# Changing a minibinder against an archaeal CBS domain-containing protein

The target, a CBS domain-containing protein from Archaea: MRNMVPTRTKKRSAASKSATNDVRRITCGLVMSKAHAVADSASVFDIVHAITEHDWDHIFIVDVDGVPMGRIHAVDVLKIIARKSVNRNVAWMHATPATQLIFMPPLSVRASTPLLKAGALMLVHDLNQLPVVDTDGVLLGVVSHSTMSRHLPRFLL

The starting binder, a 65-residue minibinder: MRDGLAVLLLAIVRKISDSSPEDAFVELMRDLFADDDDEHPNYSAEEEARIYRRLKARYRRLRRR

Predicted complex (target, then binder):
């Protein structure tokens, strides 16, 4: 930080404001990506269909109010399909609620949460992403390692 | 892969502070985790201390690289 950010601080030279504090003001809501979700009435088949048709690597399950109940990764679905007890004619998948694939609600952040805080939370908890929710807990979007890599490096110039 | 985020956060910390990188990292994390009922779940003092210890340990591991 030793006084060498002339390009980024051109209009914000060392006056009353620190240009370096601008990175602290980026919020999750400003930069979040679209979240992928299904209702809690979804079956395992609905999960497999959504992931395979859209090439998604994860999907959230939300309750009737849109609040995240859990997150399912595509690899976890593969484990279920590969078990000998699964009927390949998809009858079991249609009959089995997707909620049986989740264990607990994911850690979440708010749209107003600083992006740096979300990054620290991902680092501390070994998470690749965090759902962004509103004040009622309703899913708004997602921030991830990709979100961090798209929006933070410009502050290193 | 997880190291990439730590490297990025460390680089940001080094850019925004003249303190030693370890102290600046701890101070930034403390400021980001300050109690805010509307913005983030509260952490107890013990949980906050655990978070700081884990972040500091990860910073030291990355510095050795």
């Amino acid at each position: 930080m030793r006084n060498m950010v002339p390009t980024r601080t051109k209009k914000r030279s060392a006056a009353s404001k620190s240009a370096t504090n601008d990175v602290r003001r980026i919020t999750c809501g400003l930069v979040m990506s679209k979240a992928h979700a299904v209702a809690d009435s979804a079956s395992v088949f609905d999960i497999v269909h959504a992931i395979t048709e859209h090439d998604w690597d994860h999907i959230f399950i939300v309750d009737v109010d849109g609040v995240p109940m859990g997150r399912i990764h595509a690899v976890d679905v593969l484990k279920i399909i590969a078990r000998k007890s699964v009927n390949r004619n998809v009858a079991w998948m249609h009959a089995t609620p997707a909620t049986q694939l989740i264990f607990m609600p994911p850690l979440s952040v708010r749209a107003s949460t600083p992006l740096l805080k979300a990054g620290a939370l991902m680092l501390v908890h070994d998470l690749n992403q965090l759902p962004v929710v509103d004040t009622d807990g309703v899913l708004l979007g997602v921030v991830s390692h990709s979100t961090m890599s798209r929006h933070l490096p410009r502050f290193l110039l | 892969m997880r190291d990439g985020l730590a490297v990025l956060l460390l680089a940001i910390v080094r850019k925004i502070s003249d303190s030693s990188p370890e102290d600046a990292f701890v101070e930034l994390m403390r400021d980001l985790f300050a109690d805010d009922d509307d913005e983030h779940p509260n952490y107890s003092a013990e949980e906050e201390a655990r978070i700081y210890r884990r972040l500091k340990a990860r910073y030291r591991r990355l510095r050795r690289r």

The site is mostly helical. The binder's first helix lies along the target's Val23, Leu116, Gly119, Leu123, Met148, Leu152 and Leu156, its second meets Arg24, Lys117, Ala120 and Leu121, and its third reaches Val124.

All structures and outcomes here are computed predictions, untested by experiment. Each candidate makes one change to the incumbent, the best design so far.

1. Once Ala11Arg is introduced, the binder is predicted to be about as tight as before. Both side chains pack on the target's Leu156 from the first helix, so arginine's hydrocarbon stem may simply stand in for alanine. The starting design remains the incumbent.

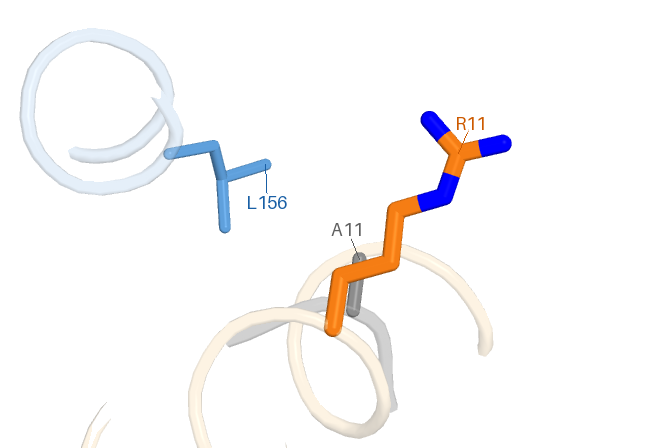
Ala11Arg beside the target's Leu156, with the old side chain in gray, the new one in orange and target residues in blue. Throughout, dashed lines are the polar contacts of just the one model drawn; a bond that most other predictions lack is treated as absent in the text.

2. If we introduce Ala6Asp, the prediction is steady binding. Aspartate keeps alanine's contact with the target's Leu123, which suggests this first-helix position is exposed enough to carry a charge. The change is not kept.

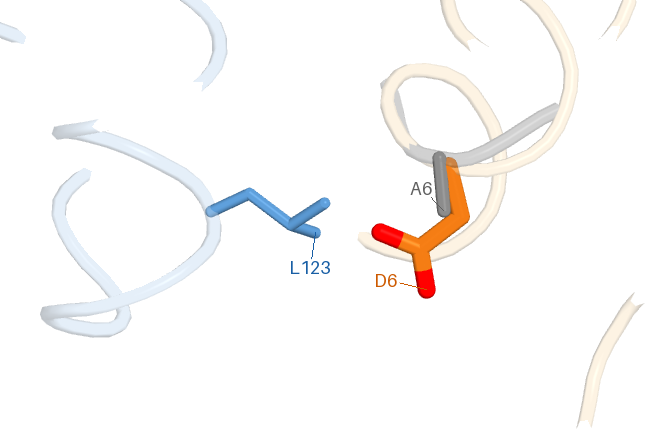
Ala6Asp with the target's Leu123.

3. The Ile12Val variant shows no predicted gain or loss and is set aside. The smaller first-helix side chain still packs on the target's Val23 and Leu156, and trades Leu116 for Leu152. Either branched hydrophobic residue seems to suit this patch.

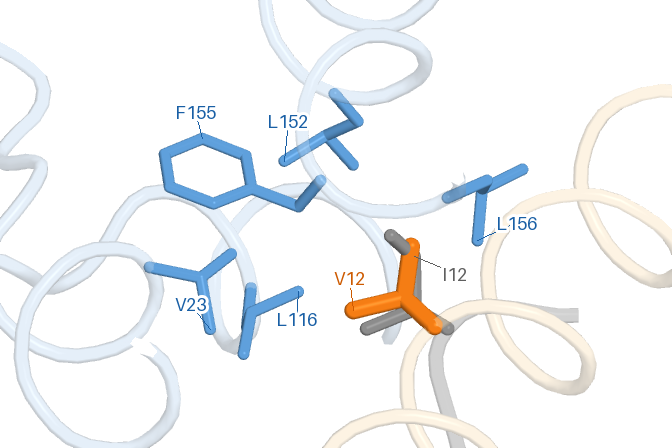
Ile12Val among the target's Val23, Leu116, Leu152, Phe155 and Leu156.

4. Under Leu32Arg, modelled binding is essentially unaffected, and the incumbent stays. This second-helix leucine packs on the target's Pro114, Leu116 and Lys117, whereas arginine finds no lasting partner. The binder's Phe33 also loses its packing, while its Ile16 gains the target's Arg24. The contacts do not explain why so much loss costs so little.

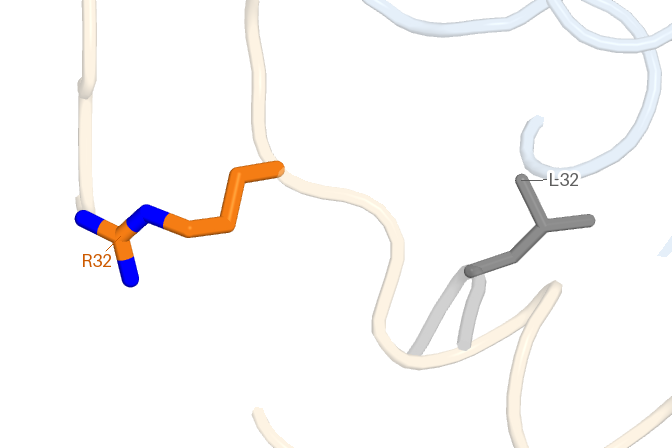
Leu32Arg, with the old binder overlaid on the new pose.

5. With Asp38Gln, predicted binding is about equal to the incumbent's. The loop aspartate only grazes the target's Arg110 and glutamine makes no steady contact, so there is probably little to lose. Asp38 stays.

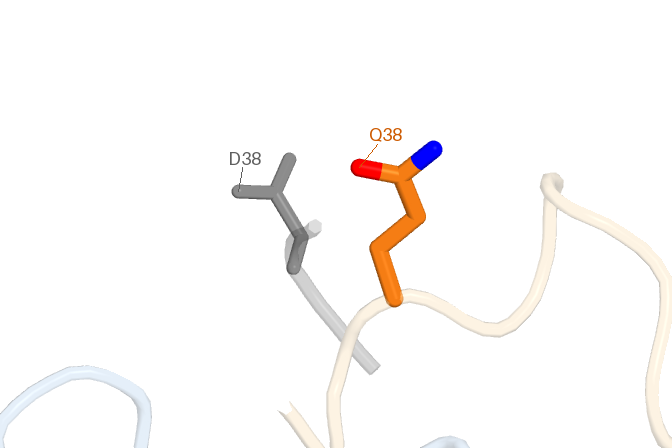
Asp38Gln, with the old binder superimposed on the new pose.

6. Predicted affinity after Phe33Trp stands level with the incumbent's, so the change is left behind. The larger second-helix ring covers the same target residues, Lys117, Ala120 and Leu121. Lys117 gains a salt bridge to the binder's Asp36 but loses a hydrogen bond to its Leu32 backbone, perhaps an even trade.

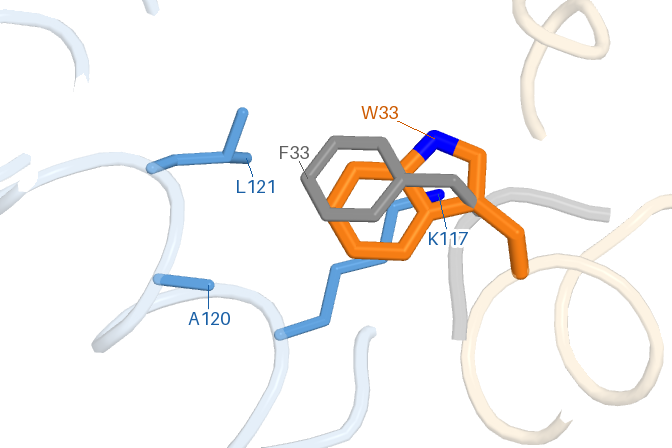
Phe33Trp against the target's Lys117, Ala120 and Leu121.

7. Once Asp31Val is introduced, the binder is predicted to become much tighter, and this candidate becomes the incumbent. Aspartate forms a salt bridge from the second helix to the target's Arg24; valine instead packs on Leu116 and Lys117. Other contacts shift too: the binder's Ile16 gains the target's Val23 and Arg24, and its Leu32 moves from Pro114 and Leu116 to Ala120. Covering nonpolar surface, with the repacking that follows, seems worth more here than the charge pair.

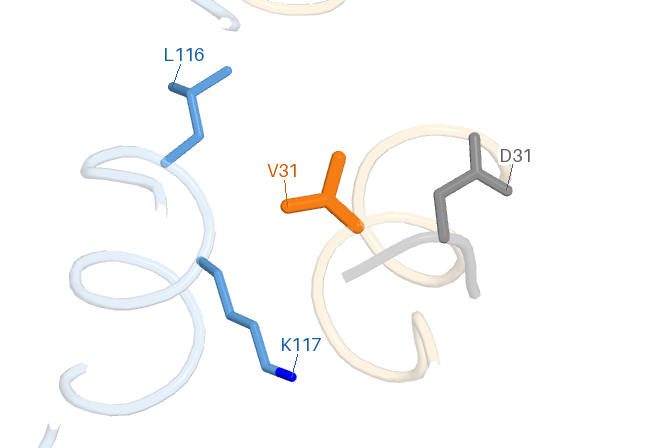
Asp31Val with the target's Leu116 and Lys117, the old binder overlaid on the new pose.

8. If we introduce Leu28Arg, we see far looser predicted binding, and the change is rejected. This second-helix leucine only brushes the target's Ala120. With arginine, the binder cannot be placed reliably, so there are no new contacts to interpret. A long, charged side chain may disturb the surrounding packing.

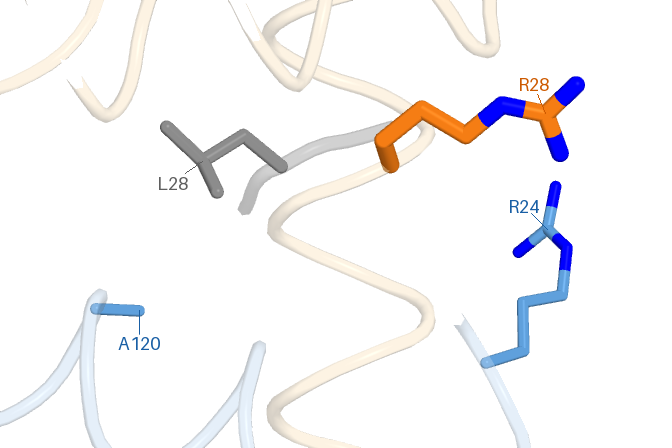
Leu28Arg near the target's Arg24 and Ala120, with the variant laid onto the earlier design's pose.

9. The Met1Ser variant is a keeper, predicted to bind better, and joins Val31 in the incumbent. Methionine at the binder's tip has no steady target contact, while serine lightly touches the target's His145. That is too little to explain the gain, though serine often stabilizes the start of a helix and may do so here.

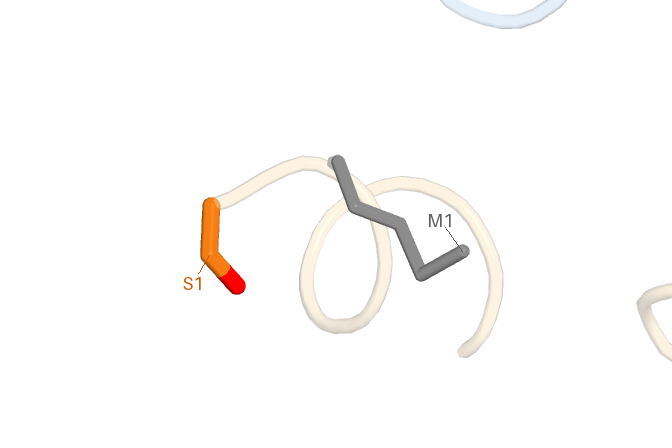
Met1Ser, with the old binder overlaid on the new pose.

10. Under Leu9Gln, computed binding is far worse, so Leu9 stays. From the first helix, leucine packs on the target's Gly119 and Leu123. Glutamine hydrogen-bonds to the backbone of Leu116 and Ala120 and touches Gly119 and Met148, but gives up Leu123. The new bonds probably cannot repay the cost of burying a polar amide among nonpolar residues.

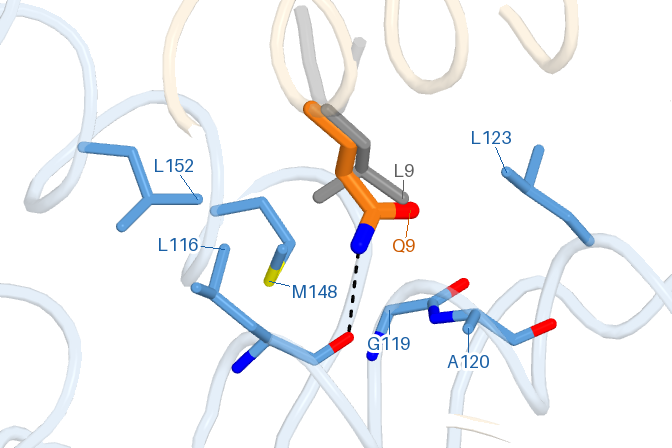
Leu9Gln among the target's Leu116, Gly119, Ala120, Leu123, Met148 and Leu152.

11. With Arg2Ile, predicted binding falls below the incumbent's, and the change is dropped. Arginine, early in the first helix, forms a salt bridge with the target's Asp126, which isoleucine exchanges for packing on Leu123. Beside this acidic residue, a positive charge appears more useful than extra hydrophobic contact.

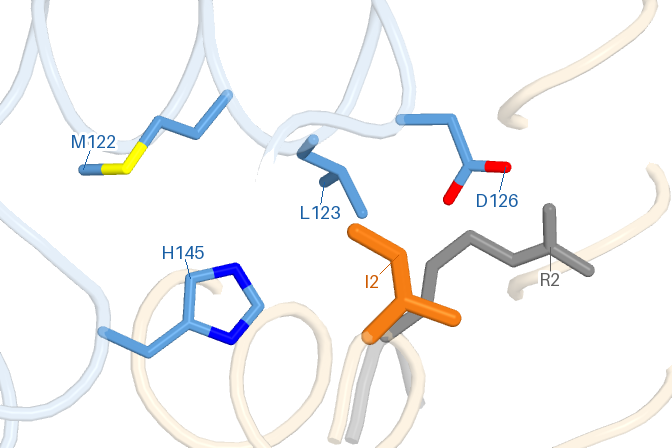
Arg2Ile with the target's Met122, Leu123, Asp126 and His145.

12. Predicted affinity after Ala34Asp stands below the incumbent's, so alanine is retained. Both residues hydrogen-bond to the target's Lys117 through the loop backbone. However, the binder's Asp36 loses its salt bridge to Lys117 and its Tyr43 leaves the target's His125. A further charge may unsettle this acidic loop, outweighing new third-helix packing on the target's Leu123 and Val124.

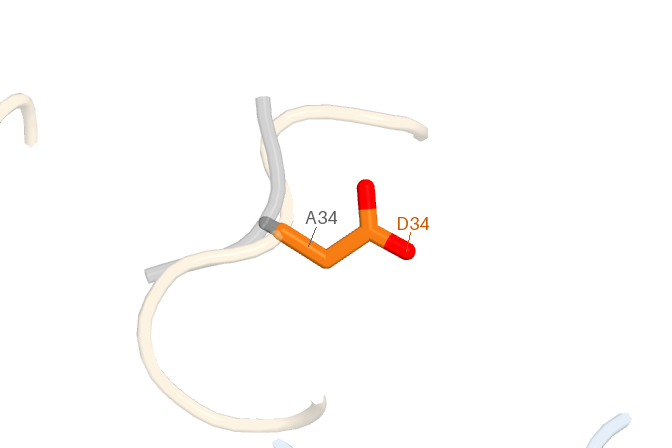
Ala34Asp in close-up.

13. Once Leu5Asp is introduced, the binder is predicted to become much weaker, and the incumbent holds. This first-helix leucine packs on the target's Leu123, His145 and Met148. Aspartate keeps the last two and hydrogen-bonds to His145, but loses Leu123. Burying a charge against this largely nonpolar surface is the likely penalty.

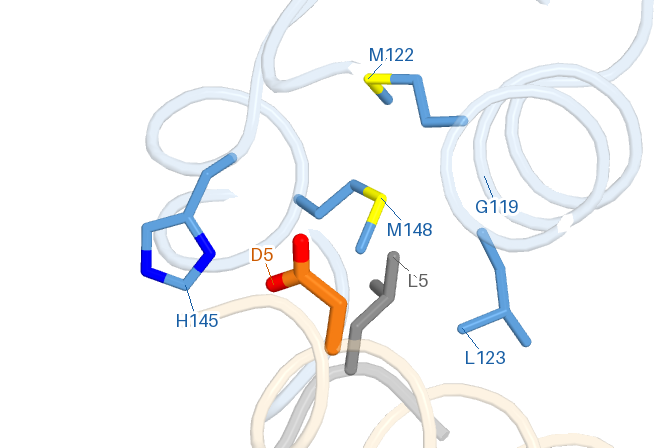
Leu5Asp among the target's Gly119, Met122, Leu123, His145 and Met148.

14. If we introduce Val13Met, the prediction is tighter binding, and Met13 joins Ser1 and Val31 in the incumbent. Valine makes no steady target contact from its place on the first helix. The longer methionine just reaches the target's Arg24 and Leu116, while the binder's Ile12 loses the target's Phe155. Methionine may fill spare room, but such faint contacts leave the cause uncertain.

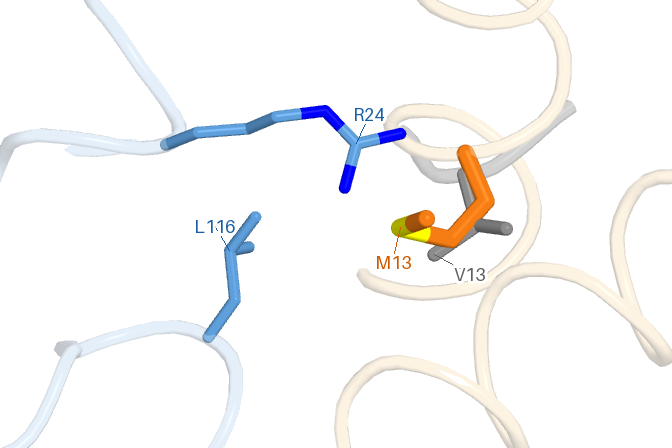
Val13Met with the target's Arg24 and Leu116.

15. The Arg58Glu variant brings no predicted gain or loss and is not adopted. The third helix loses its salt bridge to the target's Asp126, and glutamate finds no steady partner. The binder's Arg2 gains packing and a hydrogen bond with the target's Leu123, which may compensate.

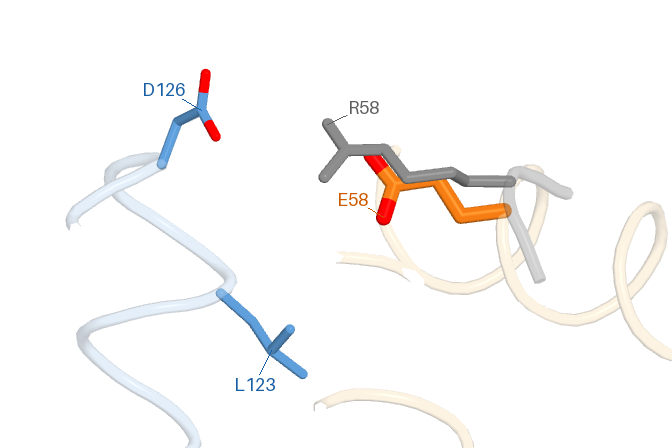
Arg58Glu with the target's Leu123 and Asp126.

16. Under His40Asn, modelled binding is about the same, so His40 stays. The loop histidine skims the target's Leu107, Ser108, Lys117 and Leu121, and asparagine skims Ser108 and Val109. Neither seems to contribute much.

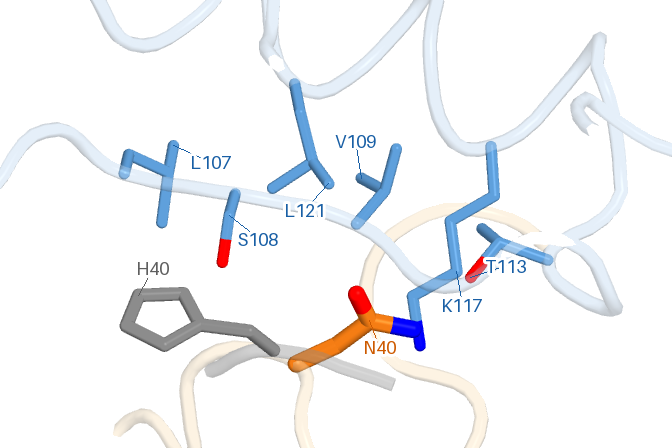
His40Asn near the target's Leu107, Ser108, Val109, Thr113, Lys117 and Leu121.

17. With Glu48Ile, predicted binding falls far below the incumbent's, and the change is discarded. Neither residue makes steady target contact from the third helix. The binder's Arg58 loses its salt bridge to the target's Asp126, but candidate 15 tolerates that loss, and the first helix even gains packing. The contacts leave this drop unexplained; an effect on the binder's own fold is possible.

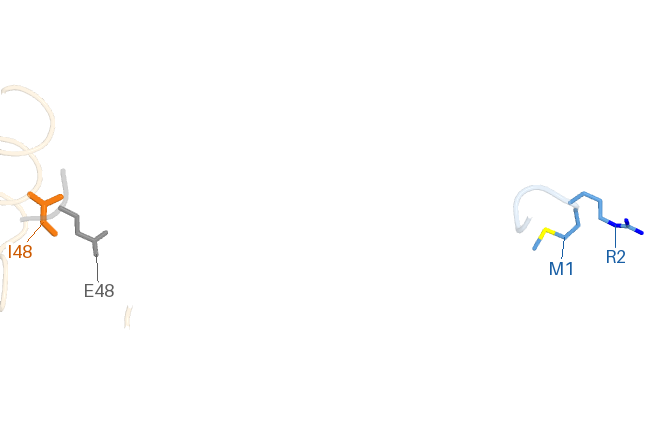
Glu48Ile with the target's Met1 and Arg2.

The best design overall carries Met1Ser/Val13Met/Asp31Val. It is predicted to bind far better than the starting design, with a confidently modelled interface.

Its sequence: SRDGLAVLLLAIMRKISDSSPEDAFVELMRVLFADDDDEHPNYSAEEEARIYRRLKARYRRLRRR

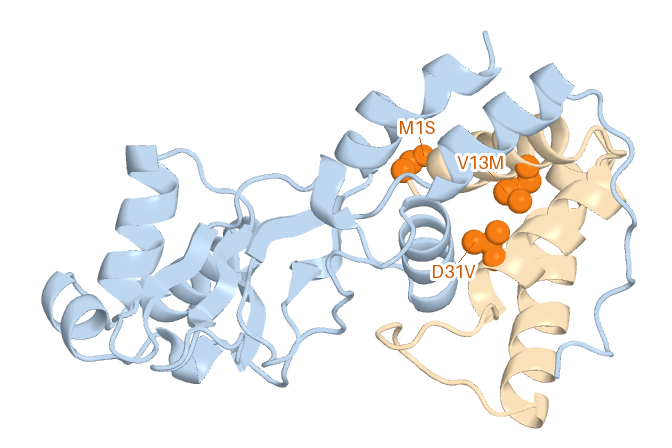
The whole final complex, with the target in pale blue, the binder in pale orange and the side chains that differ from the start as orange spheres.

For this target, the predictions favor a hydrophobic face on the binder's first helix. Leu5 and Leu9 cover the target's Leu123 and its surroundings, and Leu8, Ile12 and Ile16 extend the packing across Leu152, Leu156 and Val23. On the second helix, they favor valine over aspartate at position 31, against the target's Leu116 and Lys117. They also prefer serine at binder position 1 and methionine at 13, for less certain reasons.

At the rim, the predictions favor keeping the binder's Arg2 paired with the target's Asp126, while Arg58's bridge to the same residue looks dispensable. Binder positions 6, 11, 12, 32, 33, 38 and 40 each tolerate the one substitution tried, though all but 40 are tested only in the starting design.

The predictions argue against aspartate at binder position 5 and glutamine at 9, even though both add hydrogen bonds. They likewise disfavor arginine at 28, aspartate at 34 and isoleucine at 48, so a side chain with little direct target contact is not necessarily free to change.